# Mutating an antibody Fv against a Pseudomonas lipoprotein

Our target was a lipoprotein from Pseudomonas, possibly a single domain of it: MTESKHWTATQTDTLLRVEATVTVANPGVTPLLVPSRIQDKSSNLNLDLVLEQEDGIHLAVMTDKPVVFEKDFGYPVRLVVVLHDGKAIETLRVNAQH

Our starting antibody Fv, numbered sequentially along each chain, was: VH: EVQLLESGGGLVQPGGSLRLSCAASGFTFSYAVMSWVRQAPGKGLEWVSAIFWYDGSTYYADSVKGRFTISRDNSKNTLYLQMNSLRAEDTAVYYCAKGIGNLMAFGFWGQGTLVTVSS VL: DIQMTQSPSSLSASVGDRVTITCRASQSNSIFYNWYQQKPGKAPKLLIYALNWLQSGVPSRFSGSGSGTDFTLTISSLQPEDFATYYCQQKHRQRVTFGQGTKVEIK

The two are predicted to dock like this:
Amino acid sequence: MTESKHWTATQTDTLLRVEATVTVANPGVTPLLVPSRIQDKSSNLNLDLVLEQEDGIHLAVMTDKPVVFEKDFGYPVRLVVVLHDGKAIETLRVNAQH
Amino acid sequence: EVQLLESGGGLVQPGGSLRLSCAASGFTFSYAVMSWVRQAPGKGLEWVSAIFWYDGSTYYADSVKGRFTISRDNSKNTLYLQMNSLRAEDTAVYYCAKGIGNLMAFGFWGQGTLVTVSS
Amino acid sequence: DIQMTQSPSSLSASVGDRVTITCRASQSNSIFYNWYQQKPGKAPKLLIYALNWLQSGVPSRFSGSGSGTDFTLTISSLQPEDFATYYCQQKHRQRVTFGQGTKVEIK
């Protein structure tokens, strides 16, 4: 149901930036990327894609919206796994830059 | 290297107006949320308003809705708060804050600018 | 409207003590709970976001936890630089509410 595209993950020095475009069911939906509560013990990062619906009546018009996650890490992040409703929807190799 | 610098505070009479500015630098963002948060002297933090950079959508606390307008100028990388119909309870230090990406978790703050509303 | 009740409003503690500060939200929210530290005359500093994630540069003695409407900030071993006022914050549908604050003082 929820589609996403143009995923990128880049770490410049210590700063990790993960970006994408998310197609949401109506303009009242806001996509957010937050760290998952449970992380594995590797250099991987798990993020949750959360969709937050505003109250009221919204036209059922599929809308593309951007989402961004940023955080400094003191180590190279190798993979980012994006989860939605507990299911992995993307696995991204982090592009290291300096 | 994110830097936020507020300006435009001062003394104003009730019913008056002020425009606050926040000059932002040191980051590249497309979809950040920017916010104003205020703190009355000796009191806690109170969220005022937010704007999402990419689509310009705006949100306000009930205490300021209809009186305050948040806006931005992308060519100047500057956030604004237009404050009209000011009241004594609006007296506060006003902080400019930047969210982590488009989250409303404010990882970066300016030093604040004081607004005093007094007869 | 979401109400945030932070407790205690103040506490006295010694260096080395374990300190716990609690916030209760009037409505449940999934993961949009944040914690800030503020020292006199300074802007607030984000400590923890998304319930339990440390912001970069924040010491590991700070931790966040909680479920439902109750969530906590814990300082496992209080240090001299930790005497400050702490605020919880919830986000719900692009609106933000702060708790009233907890002043942590040296005993």

Every structure and every effect described here came from computational prediction, and none was measured.

## 1. VL S56N

When VL S56N was applied, predicted binding persisted about unchanged. In CDR-L2, the serine had hydrogen-bonded to the backbone of target D72, whereas the asparagine simply rested against that residue. Elsewhere, gains and losses seemed to balance, and the starting design remained the current lead.

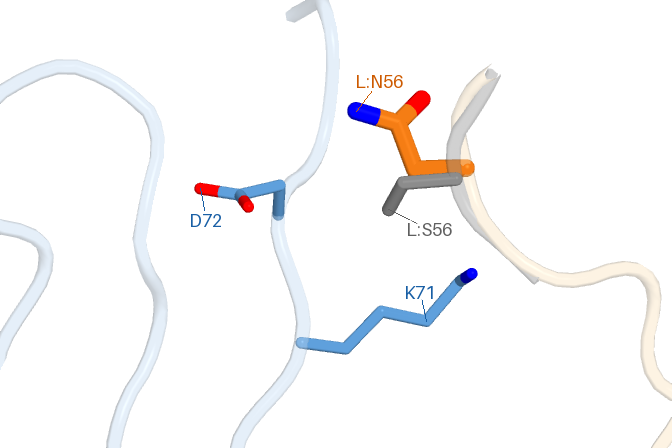
VL S56N beside target K71 and D72, with the old side chain in gray, the new one in orange and target residues in blue. Only one of the repeated predictions is pictured each time, with dashes for its possible hydrogen bonds; the text follows the consensus of the predictions, so the two can differ.

## 2. VH Y31T

The binder was changed by VH Y31T, and what followed for predicted binding was enhancement. This CDR-H1 tyrosine had found no steady partner, but threonine hydrogen-bonded to target R17. VH W53 also settled against target V68, and VL W53 against target F73. Perhaps the smaller side chain let the surfaces fit more closely. This variant became the current lead.

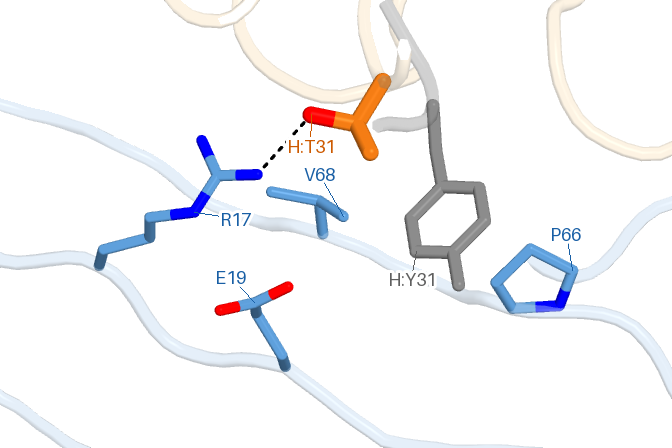
VH Y31T with target R17, E19, P66 and V68.

## 3. VH G107D

With VH G107D swapped in, the Fv ended up a stronger predicted binder. Glycine at this CDR-H3 position had made no steady contact, and aspartate only grazed target K71, although its negative charge suited that neighbor.

More happened around it. Target E70 lost its salt bridge to VH K98 and gained a hydrogen bond to VH T28, while VH I100 moved from target E70 to F69 and K71. The benefit may have come from that rearrangement. The mutation was carried forward.

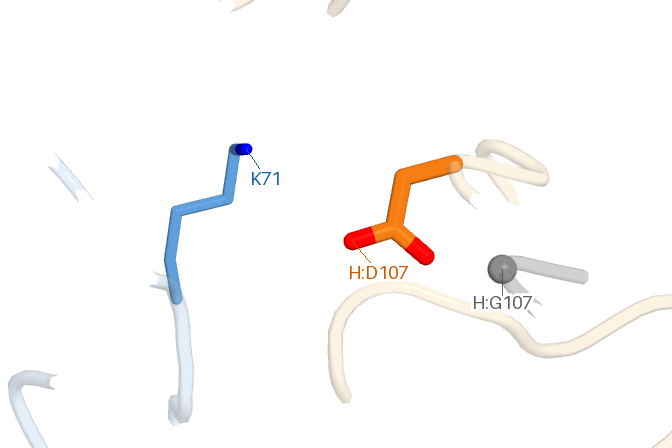
VH G107D with target K71.

## 4. VH T31R + VL S30G + VL Q94G

For VH T31R + VL S30G + VL Q94G, modelled affinity appeared far lower than that of the current lead. Arginine replaced the hydrogen bond to target R17 with a salt bridge to target E19. The glycines removed a faint CDR-L1 contact with target R37 and a CDR-L3 hydrogen bond to target T30. A long, positive side chain may have sat poorly near target R17, but we could not assign the loss to any single mutation.

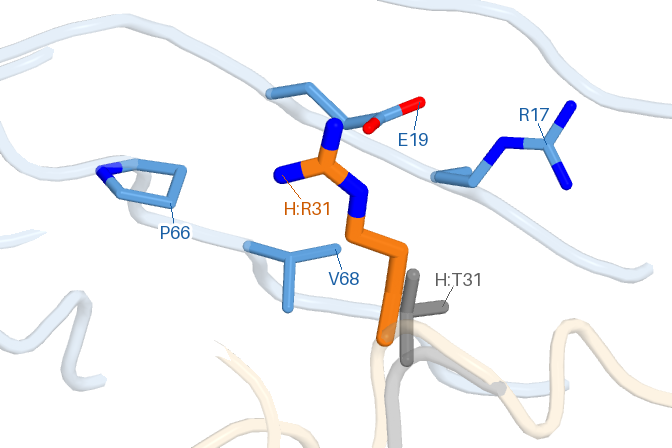
VH T31R with target R17, E19, P66 and V68.

## 5. VH F52Y + VL I31K + VL Q94G

Consider VH F52Y + VL I31K + VL Q94G. Relative to the current lead, predicted affinity was raised. In CDR-L1, isoleucine had lain against target V34, R37 and V50. Lysine kept the V50 contact and added a salt bridge to target D48, as suits a hydrocarbon stem with a charged tip.

In CDR-H2, tyrosine brushed target E52 where phenylalanine had made no steady contact. VL Q94G again removed the hydrogen bond to target T30, so that loss was affordable here. The lysine was a plausible contributor, but its effect was never isolated. All three mutations entered the current lead.

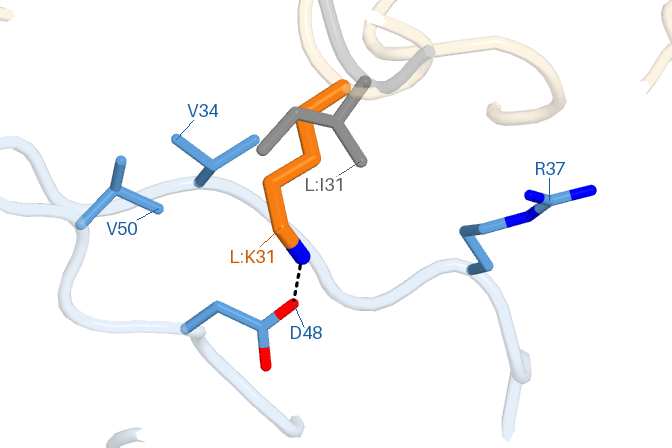
VL I31K with target V34, R37, D48 and V50.

## 6. VH G101P

Now, when it came to VH G101P, predicted binding got worse. The CDR-H3 glycine had skimmed target V68 and E70, and proline pressed more firmly on E70. However, VH T28 lost its backbone hydrogen bond to that same glutamate, and VH Y54 let go of target T30. Proline restricts the backbone, and a stiffer loop may have unsettled its neighbors.

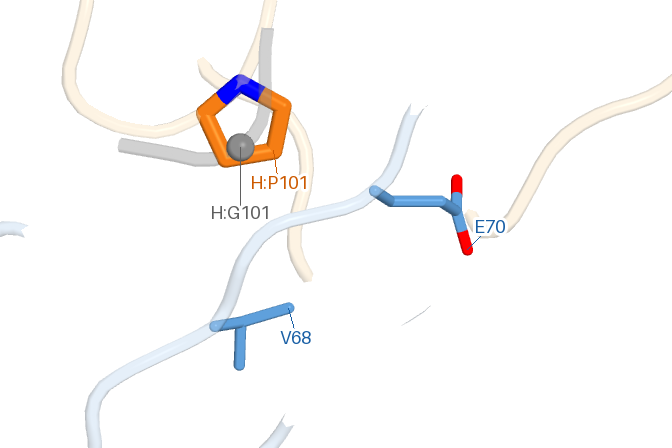
VH G101P with target V68 and E70.

## 7. VH T31Q

When VH T31Q was applied, binding was predicted to weaken sharply. Glutamine still hydrogen-bonded to target R17, but it lost threonine's contact with target V68. Nearby, VH T28 lost its contact with target R17 and its backbone hydrogen bond to target E70. So a bond to R17 was not enough. Threonine's compact shape probably mattered too, by keeping CDR-H1 close to the target's strands.

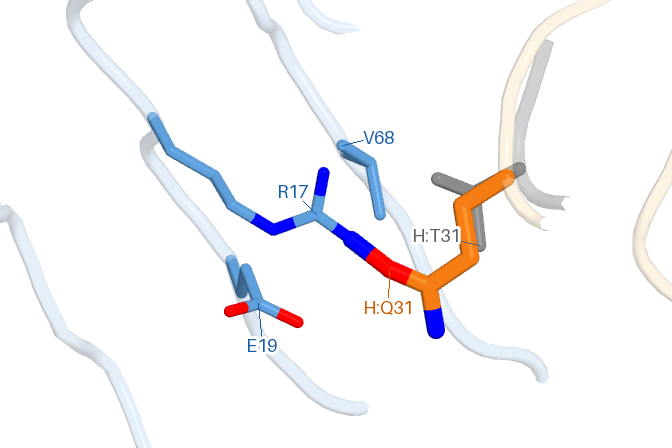
VH T31Q with target R17, E19 and V68.

## 8. VH Y54F + VH G101P + VL R93S

The binder was changed by VH Y54F + VH G101P + VL R93S, and the predicted consequence was severe impairment. In CDR-L3, arginine had hydrogen-bonded to target E52 and Q53 and formed a salt bridge with target D55. Serine managed only a glancing contact with target E54.

In CDR-H2, phenylalanine stayed against target P66 but lacked the hydroxyl to bond with target T30. The proline lay against target V68, and the whole pose shifted. Losing a positive charge beside an acidic loop was a likely cost, although the proline had already hurt on its own.

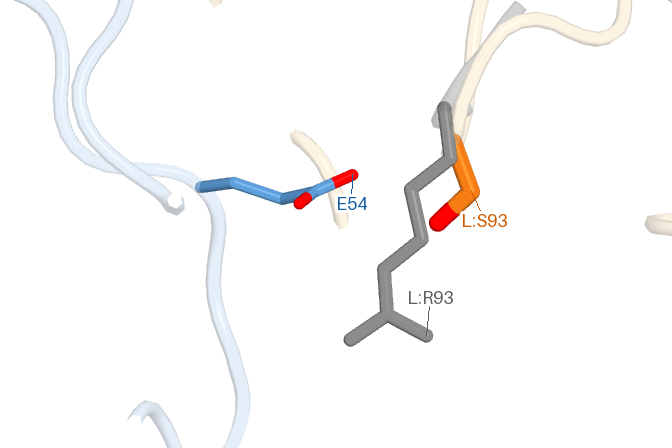
VL R93S with target E54, the old binder laid onto the new pose.

## 9. VL N52F

With VL N52F swapped in, the Fv ended up a weaker predicted binder. This CDR-L2 asparagine had hydrogen-bonded to target Q39 and to the backbone of target R37. Phenylalanine still leaned on R37 but made none of those bonds, and neighboring VL L51 lost its own contact with that arginine. A bulky, nonpolar ring apparently fitted this polar loop poorly.

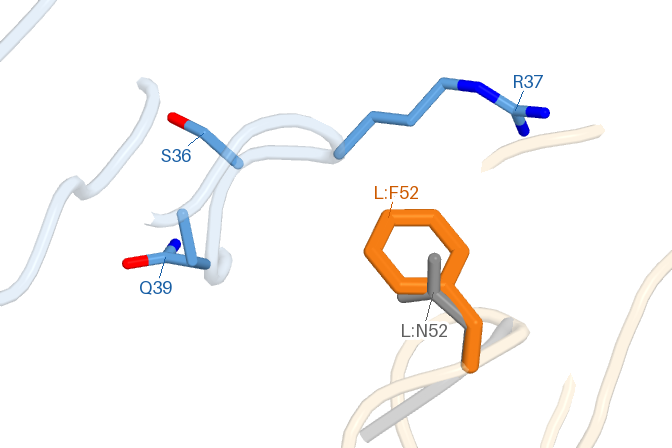
VL N52F with target S36, R37 and Q39.

## 10. VL Y49F

The VL Y49F variant's computed affinity seemed lower than that of the current lead. At this framework position, either ring lay against target P35 and K71, so the local contacts did not explain why the hydroxyl mattered. The visible losses were in CDR-H1, where VH T28 parted from target R17 and VH T31 from target V68. The tyrosine stayed.

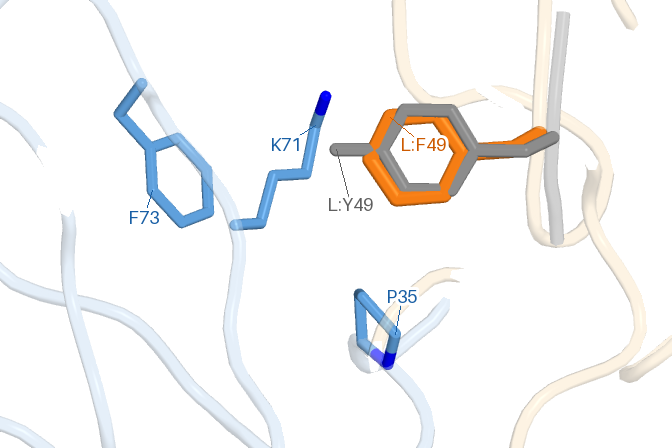
VL Y49F with target P35, K71 and F73.

## 11. VL K91S

Consider VL K91S. Against the current lead, modelled affinity was raised. The CDR-L3 lysine had formed a salt bridge with target E52, which serine scarcely reached. Meanwhile, VH N102 gained hydrogen bonds to the backbone of target P66 and V68 and nestled against target V67, although some CDR-H1 and CDR-H2 contacts slipped.

A salt bridge must repay the cost of stripping water from its charges, and this one may have been worth less than a better-seated CDR-H3. This variant became the current lead.

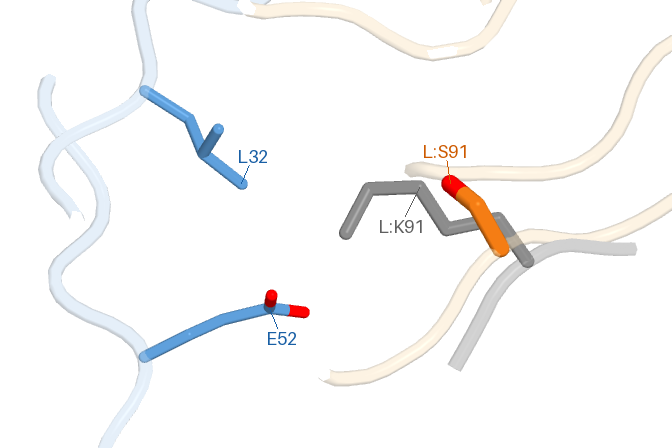
VL K91S with target L32 and E52.

## 12. VL F32Y + VL L51K + VL H92Y

Now, when it came to VL F32Y + VL L51K + VL H92Y, predicted binding stayed about where it was. VL F32 had covered target L32, V34 and V50, and the more polar tyrosine kept only V34. The new lysine lost leucine's contact with target R37, and the salt bridge from VL K31 to target D48 also went.

In exchange, VL Y92 met target E52 more fully than histidine had, and VL W53 gained contact with target S36. These changes may have cancelled out. None of the mutations was kept.

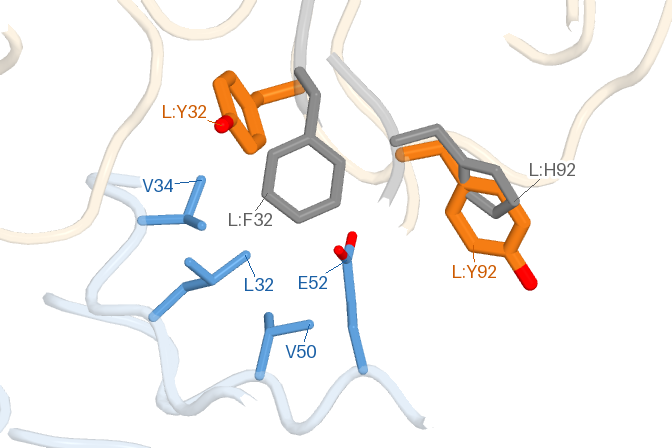
VL F32Y + VL H92Y with target L32, V34, V50 and E52.

## 13. VH D107T

When VH D107T was applied, binding was expected to persist essentially unchanged. By now the aspartate formed a salt bridge with target K71, whereas threonine had no steady partner. But VH K98 regained its salt bridge to target E70 as VH T28 released it, and VL W53 and VL L54 engaged target K71. The interface apparently had another way to satisfy these charges. The current lead kept its aspartate.

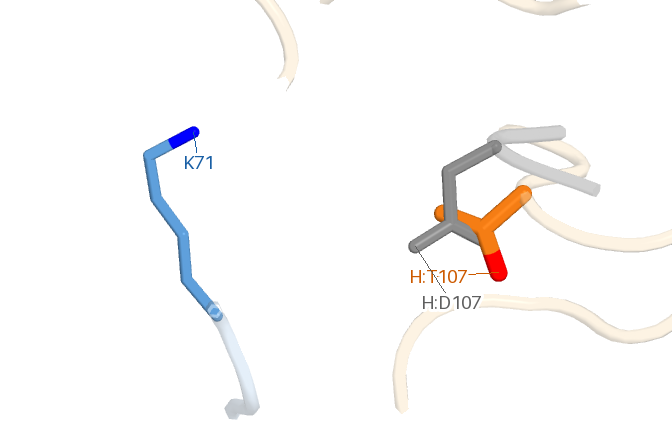
VH D107T with target K71.

## 14. VL N52S

The binder was changed by VL N52S, with no clear net effect on predicted binding. Serine gave up asparagine's contacts with target R37 and Q39, and nothing visibly replaced them. Recall that phenylalanine here had hurt. Taken together, these variants suggested that bulk or nonpolar character had been the trouble, more than the missing hydrogen bonds. The asparagine was retained.

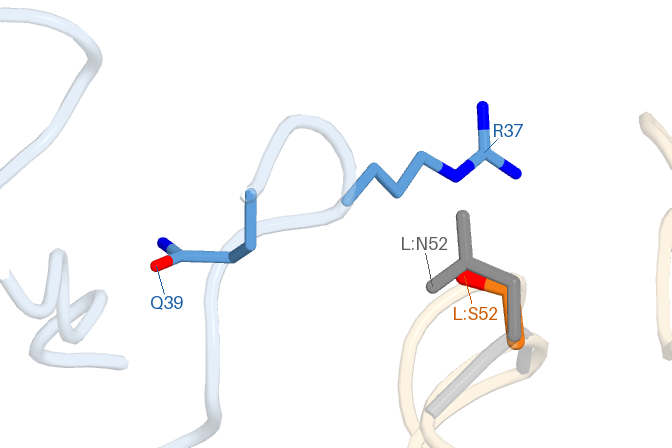
VL N52S with target R37 and Q39.

## 15. VH G101Q + VH D107Q + VL R93K

With VH G101Q + VH D107Q + VL R93K swapped in, the Fv ended up a far weaker predicted binder. Previously, the glycine had sat lightly by target V68 and E70, the aspartate had paired with target K71, and the arginine had held target E52, Q53 and D55. The variant could not be placed reliably on the target, so we had no new contacts to interpret. Crowding at the glycine's position was only one possibility.

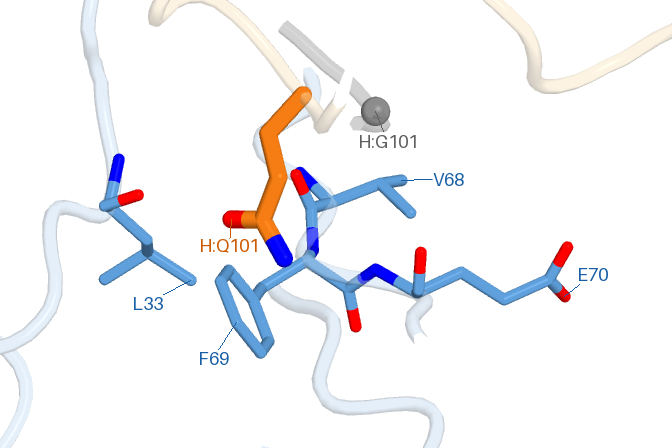
VH G101Q with target L33, V68, F69 and E70, the variant laid onto the earlier design's pose.

## 16. VH T31E

The VH T31E variant's predicted affinity appeared lower than that of the current lead. You might have expected glutamate to pair with target R17, threonine's partner. Instead, the Fv adopted a different pose, with the glutamate against target K41 and its backbone hydrogen-bonded to target S42. Once again, a longer side chain seemed ill suited to the original site, even with a complementary charge.

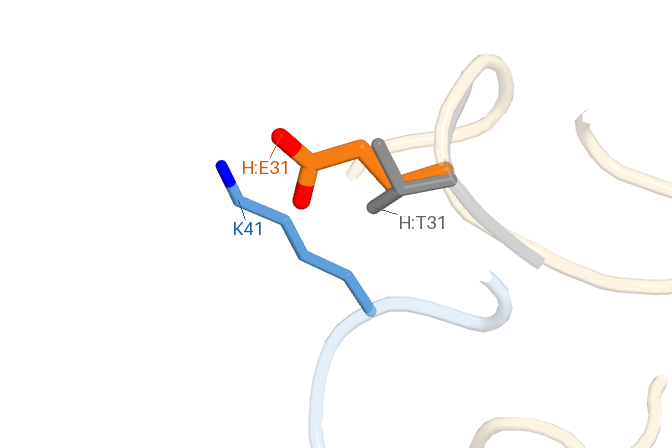
VH T31E with target K41, the old binder laid onto the new pose.

## 17. VH Y52K

Consider VH Y52K. Relative to the current lead, computed affinity was neither clearly raised nor lowered. Tyrosine had by then come to rest against target T30. Lysine hydrogen-bonded to that residue and formed a salt bridge with target E54, while VH N102 lost its bond to the backbone of target P66. The trade looked even, and the tyrosine stayed.

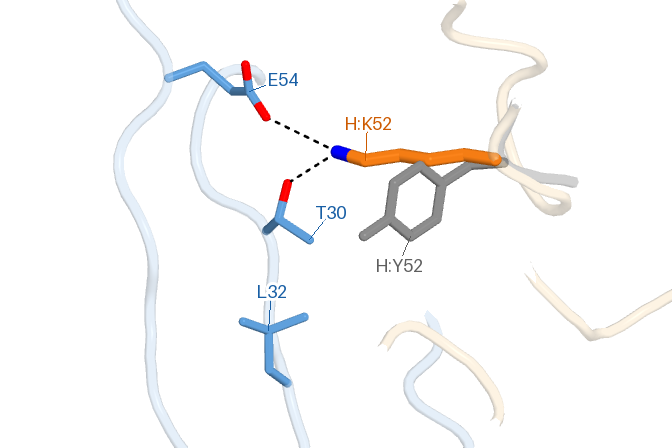
VH Y52K with target T30, L32 and E54.

## The final design and what this target wants

The best design was variant 11, carrying VH Y31T + VH F52Y + VH G107D + VL I31K + VL K91S + VL Q94G. It was predicted to bind far better than the starting Fv, with a confidently modelled interface.

Its sequence was: VH: EVQLLESGGGLVQPGGSLRLSCAASGFTFSTAVMSWVRQAPGKGLEWVSAIYWYDGSTYYADSVKGRFTISRDNSKNTLYLQMNSLRAEDTAVYYCAKGIGNLMAFDFWGQGTLVTVSS VL: DIQMTQSPSSLSASVGDRVTITCRASQSNSKFYNWYQQKPGKAPKLLIYALNWLQSGVPSRFSGSGSGTDFTLTISSLQPEDFATYYCQQSHRGRVTFGQGTKVEIK

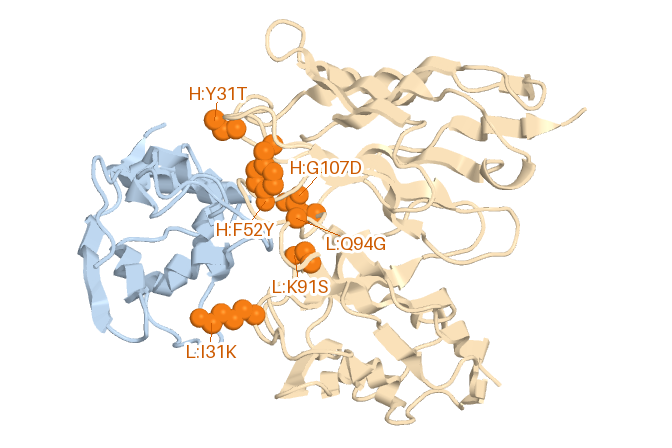
The whole final complex, with the target in pale blue, the binder in pale orange and side chains that differ from the start as orange spheres.

So what did the predictions favor? At the center, they placed nonpolar side chains against the target's strands: VH L103 and VL F32 on target L32 and V34, VH I100 on target F69, VH W53 and VH Y54 on target P66, and VL Y49 and VL W53 on target P35. Among them, VH N102 hydrogen-bonded to the target's backbone.

Around that center, the favored design matched charges, with VL K31 facing target D48, VL R93 facing target D55 and VH D107 facing target K71, although threonine served about equally at VH 107. The predictions preferred compact residues elsewhere: threonine at VH 31, glycine at VH 101, serine at VL 91, and asparagine or serine at VL 52.

They disfavored long side chains at VH 31, proline at VH 101, and phenylalanine at VL 49 or VL 52. Overall, they seemed to reward the fit of the loops as a whole more than any single salt bridge or hydrogen bond.